Mutations in a minibinder against guanylate kinase

Target, guanylate kinase from leotiomyceta (possibly one domain of the protein): MASELPTDRRPLVISGPSGVGKGTLFKLLFQRHPDTFTLSVSHTTRGPRAGEQDGVDYHYVTKDAFRDLIAHDGFVEHAQFGDNLYGTSKKTIADQTAKGKVVVLDIEMEGVKQVQKSDMDARYVFVAPPSADELERRLRGRGTESEASIQKRLTQAKVELAYAETGVHDKVIINEDLETAYKELEDFVYKA

Starting binder, 63 residues: SDEELVRAIYEDVVMGSGKEDELLDENGNIRREPMRKIASRWFSEPEVEDIVEMLEEIAKESQ

Predicted complex (target, then binder):
């Protein structure tokens, strides 16, 4: 167990456009290293849905409590989605780090920018598709979304891809073949 | 729309990446070749030309 800990135990920020397969990479990482990595549990102002647990799926808080955390600089990043707020707290990261875990942040571009401006020293990985056409094919493959919805997601994804081309990330992984992409992620995380 | 996309690129990529010195000249004008390089991997060649042209217009307006 201890021999599988990476030398660099800084938080790991992973981002990438919707549909790129980021979640599958996390799942493999956690399955293959079950005592090493943990996903940061976000704060949210939405109520729990059936089957969700406080401290597991989210830290469920009121809007007032969330805003108090903002006012006391308690988040490394936060954002609004619909009528609800979401954020990654400094305390959550510190608590998991104290347990000997490498904390993984699964956040989008706005969150990445916020973390980069913060005092948190982290490593940044971007997961990209092989091409814009392949991303579009992956987004369309579900067959249940309107054309307007697909175009909106594709437009947002292209902005994220252009952002990544500026070189703000420590590593860019092209997710064409899952095992190859996973090996690149694992090699990056464990490199000294 | 195209304008929404290009304004998002200006705000998030040109201004928001911390790479302004690489993407803007000393007068705040778009550096064409660095910007083409960023856009060319994910956008078609006609789209890249339109994007760069629109970014140049937005950059002038922001001065």
């Amino acid at each position: 167990m201890a021999s599988e800990l990476p030398t660099d135990r800084r938080p790991l920020v992973i981002s990438g456009p919707s549909g790129v397969g980021k979640g599958t990479l996390f799942k493999l990482l956690f399955q293959r290293h079950p005592d090493t990595f943990t996903l940061s549990v976000s704060h949210t102002t939405r109520g729990p849905r059936a089957g969700e647990q406080d401290g597991v799926d989210y830290h469920y808080v009121t809007k007032d409590a969330f805003r108090d955390l903002i006012a006391h600089d308690g988040f490394v990043e936060h954002a609004q989605f619909g009528d609800n707020l979401y954020g990654t707290s400094k305390k959550t990261i510190a608590d998991q780090t104290a347990k000997g875990k490498v904390v993984v942040l699964d956040i989008e571009m706005e969150g990445v920018k916020q973390v980069q401006k913060s005092d948190m020293d982290a490593r940044y990985v971007f997961v990209a598709p092989p091409s814009a056409d392949e991303l579009e094919r992956r987004l369309r493959g579900r067959g249940t979304e309107s054309e307007a919805s697909i175009q909106k997601r594709l437009t947002q994804a292209k902005v994220e891809l252009a952002y990544a081309e500026t070189g703000v990330h420590d590593k860019v992984i092209i997710n064409e073949d899952l095992e190859t992409a996973y090996k690149e992620l694992e090699d990056f995380v464990y490199k000294a | 729309s195209d304008e929404e996309l290009v304004r998002a690129i200006y705000e998030d990529v040109v201004m928001g990446s911390g790479k302004e010195d690489e993407l803007l000249d000393e007068n705040g004008n778009i550096r064409r070749e660095p910007m083409r390089k960023i856009a060319s991997r994910w956008f078609s060649e006609p789209e890249v030309e339109d994007i760069v042209e629109m970014l140049e217009e937005i950059a002038k307006e922001s001065q």

The site lay mainly along the target helix spanning Thr155 to Thr166. The binder's first helix set Leu5, Ala8, Asp12 and Val13 against it, with Asp12 also reaching target Met109 and Lys113. Binder loop residues Ser17, Lys19 and Phe43 and second-helix residues Ile38, Arg41 and Trp42 completed the interface. All structures and outcomes were computed, so they describe predicted interface quality without experimental support.

1. F43M, in a binder loop, was predicted to be neutral. Methionine lay against target Lys158 as phenylalanine had, and binder Leu5 gained contact with the same lysine. The aromatic ring thus seemed dispensable when another nonpolar side chain met Lys158. The starting design was retained.

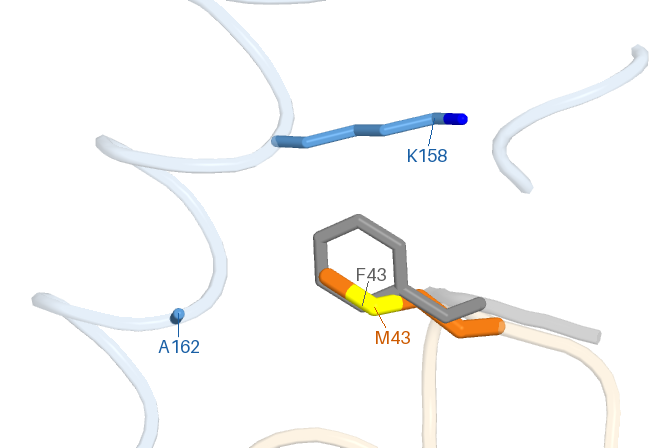
F43M beside target Lys158 and Ala162, with the old side chain in gray, the new one in orange and target residues in blue. Dashes in these pictures mark polar contacts in a single prediction; a bond that most other predictions lack is treated as absent in the text.

2. V13I, in the first helix, underperformed the starting design in silico. Isoleucine kept valine's contacts with target Ala162 and Tyr163, but the surroundings shifted. Binder Ile9 replaced Ala8 against target Val159, binder Trp42 reached target Lys158, and binder Arg41 left target Glu165. The extra carbon may have disturbed the seating of both binder helices, and the mutation was dropped.

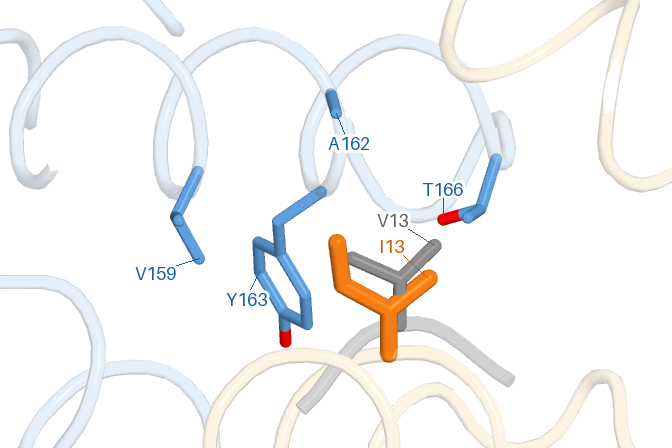
V13I with target Val159, Ala162, Tyr163 and Thr166.

3. D12N, also in the first helix, was predicted to be beneficial. Aspartate had formed a salt bridge with target Lys113 but sat near the negative charge of target Glu110. Asparagine hydrogen-bonded to Lys113 through both side chain and backbone and stayed against target Met109 and Val159, while binder Trp42 lost contact with target Ala132. Relief of repulsion probably outweighed the loss of the salt bridge. This variant became the best design so far.

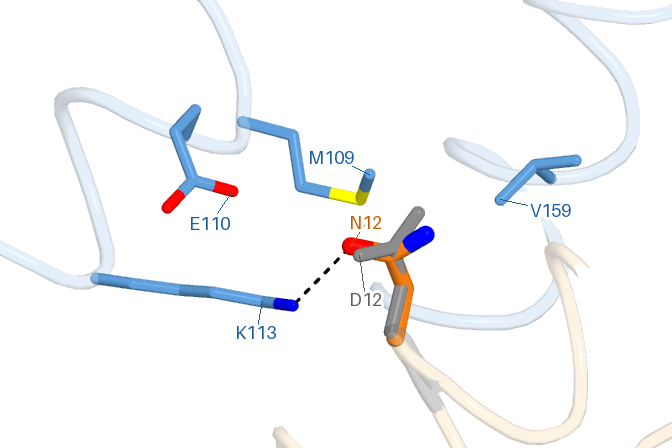
D12N with target Met109, Glu110, Lys113 and Val159.

4. With E4V, near the start of the first helix, predicted affinity rose again. Glutamate had made no lasting contact with the target, and valine only grazed target Thr155, so the contacts explained little of the gain. Removing a charge from the rim of the interface may have helped. E4V was carried forward with D12N.

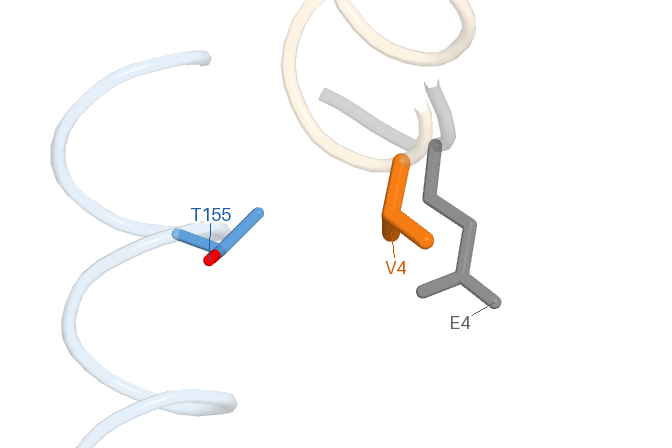
E4V beside target Thr155.

5. I38S, in the second helix, brought a large predicted loss. Isoleucine had rested against target Ala162, Glu165 and Thr166, which serine scarcely reached. The small polar side chain probably left this stretch of the target helix poorly covered, and Ile38 was kept.

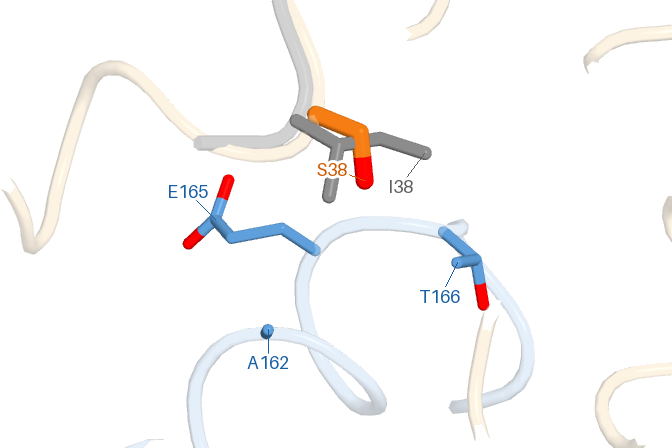
I38S with target Ala162, Glu165 and Thr166.

6. V4T, L5M and G16N together were predicted to be very harmful. In the first helix, Thr4 lost valine's light contact with target Thr155, and Met5 retained Thr155 but not target Lys158. In the binder loop, Gly16 had made a backbone hydrogen bond to target Lys113, whereas Asn16 merely brushed target Lys113, Lys117 and Tyr163. Binder Asn12 also lost its backbone bond to Lys113 and its contact with target Val159. The first helix appeared to have loosened, though no single mutation could be blamed.

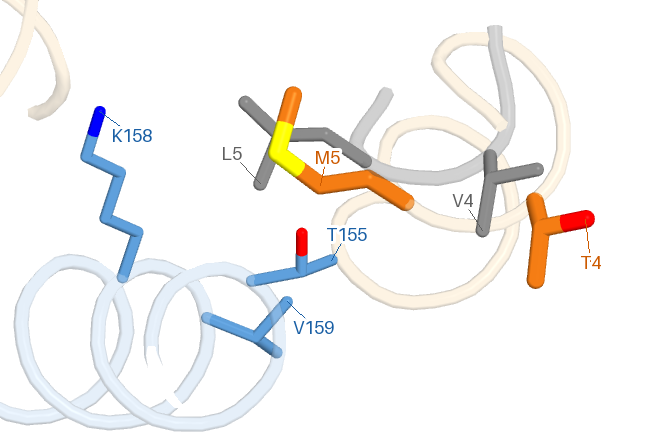
L5M and V4T with target Thr155, Lys158 and Val159.

7. Predicted affinity fell sharply with N12L, R41H and F43E. The variant could not be placed reliably on the target, so its contacts were unknown. Leucine lacked the amide that had bonded to target Lys113, histidine shortened the side chain facing target Glu165, and glutamate replaced the ring against target Lys158. Any of these might have contributed, and none was kept.

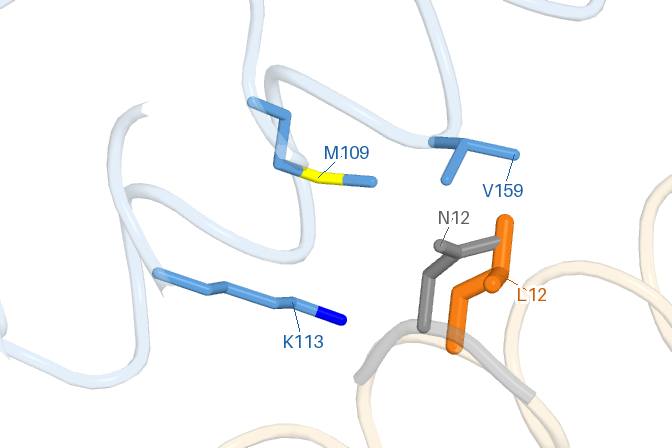
N12L with target Met109, Lys113 and Val159.

8. The combination of L5Q, I38V and W42F greatly underperformed the best design so far in silico. No dependable binding arrangement emerged. Binder Trp42 had spanned target Ala128, Pro129, Ser131, Ala132, Leu161 and Glu165, donating a hydrogen bond to Glu165 that phenylalanine could not supply. That was one plausible cause, but the other mutations also removed nonpolar surface from contact positions in both binder helices.

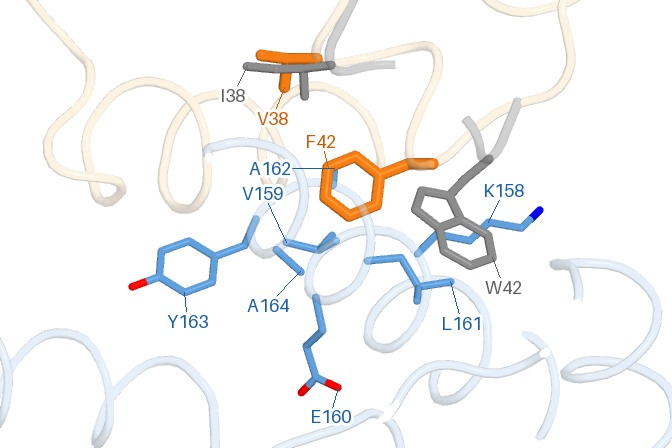
W42F and I38V, overlaid on the earlier design's pose, with target residues Lys158 through Ala164.

9. L5E, A8I and S17R were predicted to be strongly deleterious as a set. The binder's position became uncertain, leaving only the old contacts as a guide. Glutamate put a charge where Leu5 had met target Thr155 and Lys158, isoleucine added bulk where Ala8 had met target Val159, and arginine replaced a small loop residue next to target Tyr163 and Thr166. Their effects could not be separated here.

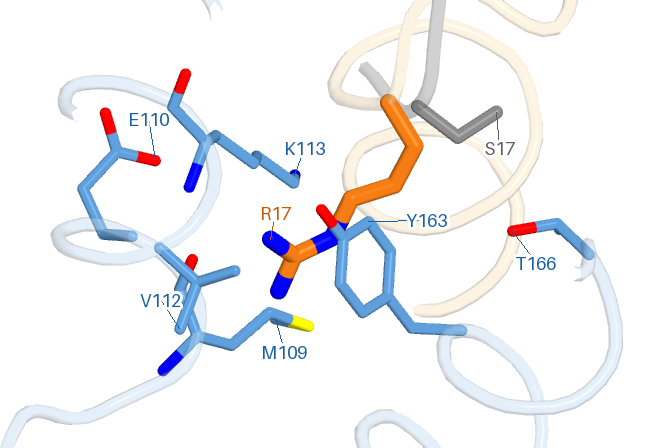
S17R, overlaid on the earlier design's pose, with target Met109, Glu110, Val112, Lys113, Tyr163 and Thr166.

10. N12Y alone produced a large predicted loss. Tyrosine lay against target Met109, Glu110 and Lys113 and hydrogen-bonded to Glu110, and binder Glu47 gained a salt bridge with target Lys158. However, asparagine's hydrogen bonds to Lys113 and its contact with target Val159 disappeared. The new interactions apparently could not replace a compact amide linking the two target helices, so Asn12 remained.

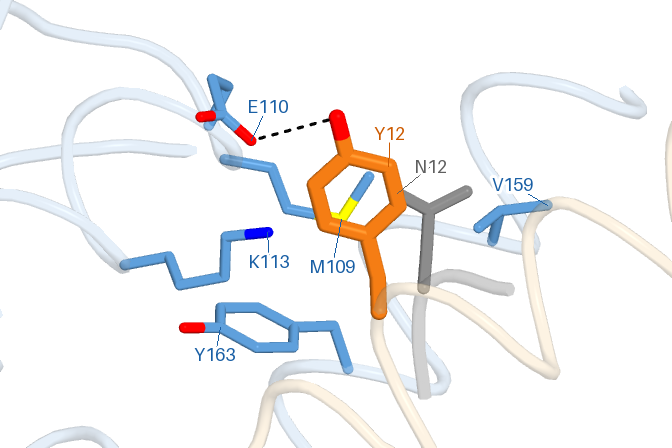
N12Y with target Met109, Glu110, Lys113, Val159 and Tyr163.

11. With L5I, N12I and R41V, predicted affinity fell steeply. The modelled complex was too uncertain to assign contacts. Each mutation placed a β-branched side chain in a binder helix, where such residues are generally less favorable. Ile12 also had no polar group to offer target Lys113, and Val41 lacked arginine's reach toward target Glu165. The cause remained unresolved.

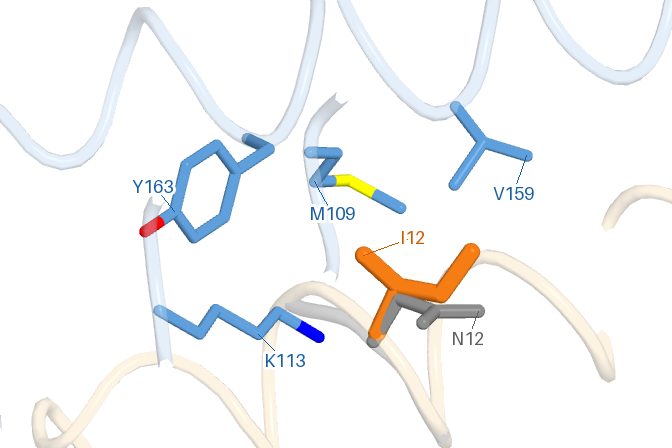
N12I, overlaid on the earlier design's pose, with target Met109, Lys113, Val159 and Tyr163.

12. I38V on its own was predicted to be harmful. Valine preserved the contacts with target Ala162 and Thr166 but no longer reached target Glu165. The penalty was milder than with serine, consistent with a need for enough nonpolar bulk at this position. Isoleucine was again retained.

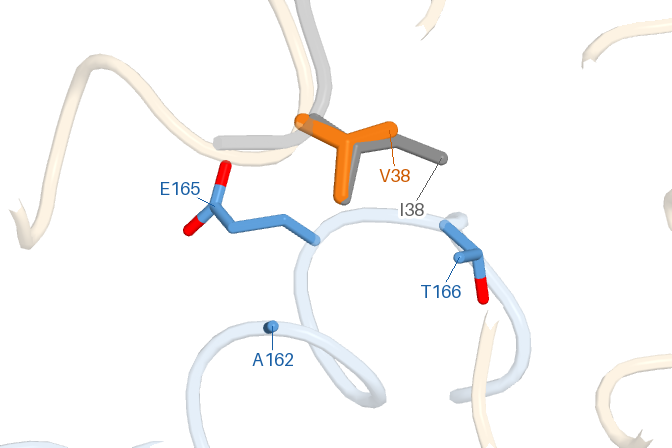
I38V with target Ala162, Glu165 and Thr166.

13. A variant carrying V13L, R41I and F43W underperformed by a wide margin in silico. It had no trustworthy placement on the target. The mutations enlarged the residue facing target Ala162 and Tyr163, removed the positive charge beside target Glu165 and widened the ring at target Lys158. Crowding at binder position 13 would agree with the V13I result, but this trial did not isolate it.

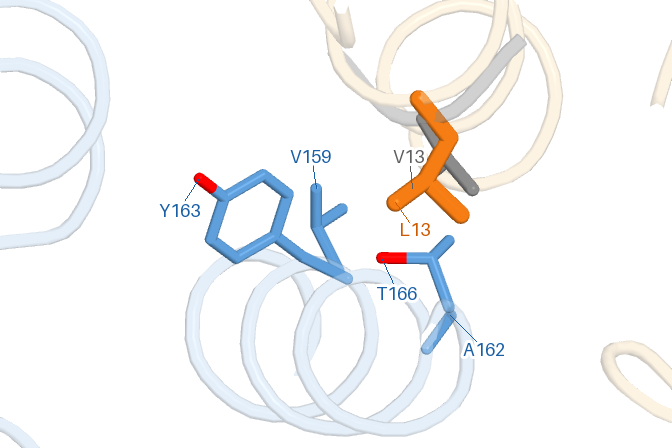
V13L, overlaid on the earlier design's pose, with target Val159, Ala162, Tyr163 and Thr166.

14. I9L, N12K and I38Y gave a large predicted loss. The binding geometry was again undetermined. Binder Lys12 might have been repelled by target Lys113, despite the nearby target Glu110, and Tyr38 might have been too large for the space isoleucine had filled. Binder Ile9 had only skimmed target Val159, though an effect of its replacement could not be excluded.

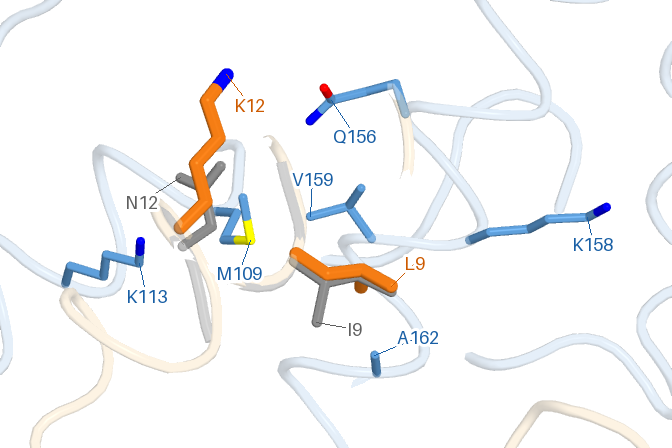
N12K and I9L, overlaid on the earlier design's pose, with target Met109, Lys113, Gln156, Lys158, Val159 and Ala162.

15. A8G, E20K and A39L together were predicted to be helpful. Gly8, in the first helix, kept only a trace of alanine's contact with target Val159. Loop position 20 made no steady target contact before or after, while Leu39, in the second helix, newly grazed target Ala162. Binder Asn12 lost its backbone hydrogen bond to target Lys113. These contacts did not account for the gain, which may have come from packing within the binder or from its reduced negative charge. All three mutations entered the best design so far.

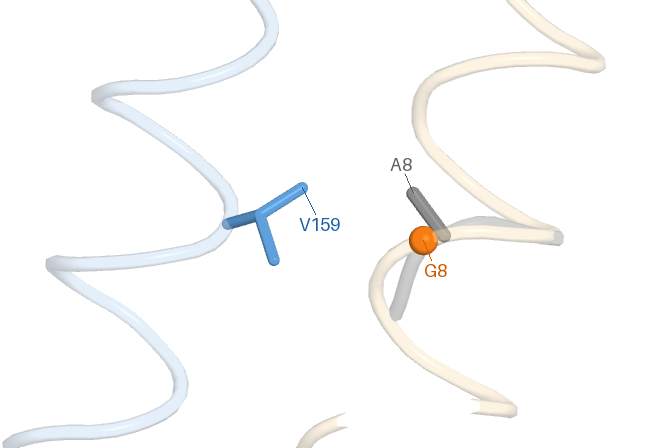
A8G beside target Val159.

16. S17R by itself was predicted to be strongly deleterious. Serine had nestled against target Tyr163 and Thr166, whereas arginine lay against target Gln116 and hydrogen-bonded to its backbone. Binder Lys19 gained a hydrogen bond to the backbone of target Thr166. The close fit of the small residue seemed to matter more than these added bonds, and the mutation was not kept.

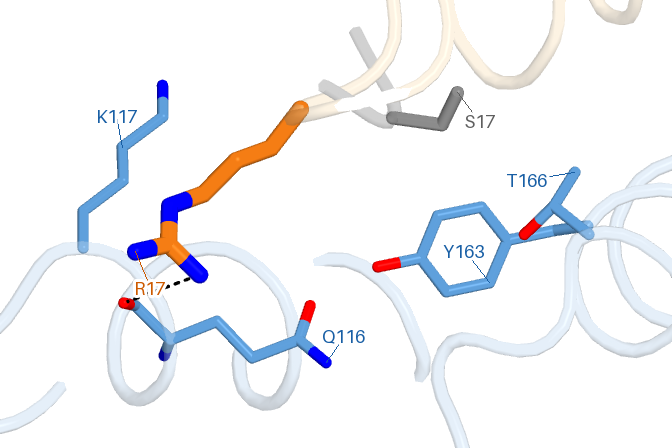
S17R with target Gln116, Lys117, Tyr163 and Thr166.

The best design overall came from trial 15 and carried E4V, A8G, D12N, E20K and A39L. It far outperformed the starting design in silico, and its interface was predicted with confidence.

Final binder: SDEVLVRGIYENVVMGSGKKDELLDENGNIRREPMRKILSRWFSEPEVEDIVEMLEEIAKESQ

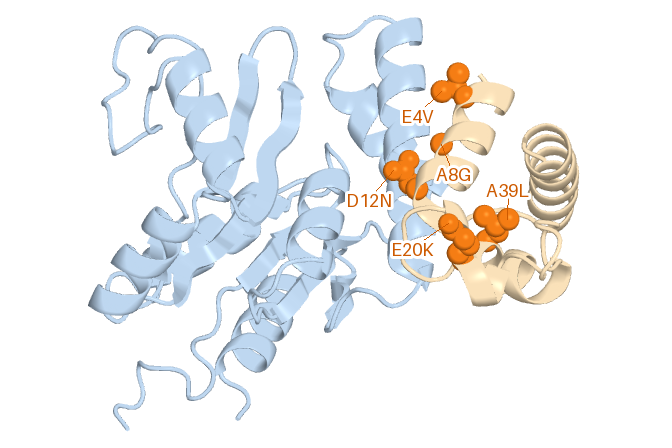
The final complex, with the target in pale blue, the binder in pale orange and side chains that differ from the start as orange spheres.

The predictions favored closely fitting nonpolar side chains along the target helix: binder Leu5 against target Thr155 and Lys158, binder Val13 against target Ala162 and Tyr163, and binder Ile38 against target Glu165 and Thr166. Either phenylalanine or methionine served at binder position 43, facing target Lys158. Binder Trp42 bridged this helix and the target loop around Pro129 and, with binder Arg41, engaged target Glu165, although neither binder residue was mutated alone.

At binder position 12, the predictions preferred a compact, neutral amide that could hydrogen-bond to target Lys113 without repelling target Glu110. They also favored a small serine at position 17 and valine over glutamate at position 4. They argued against enlarging positions 12, 13 or 17, even where new hydrogen bonds formed, and against shrinking position 38 or replacing several of the main contact residues at once.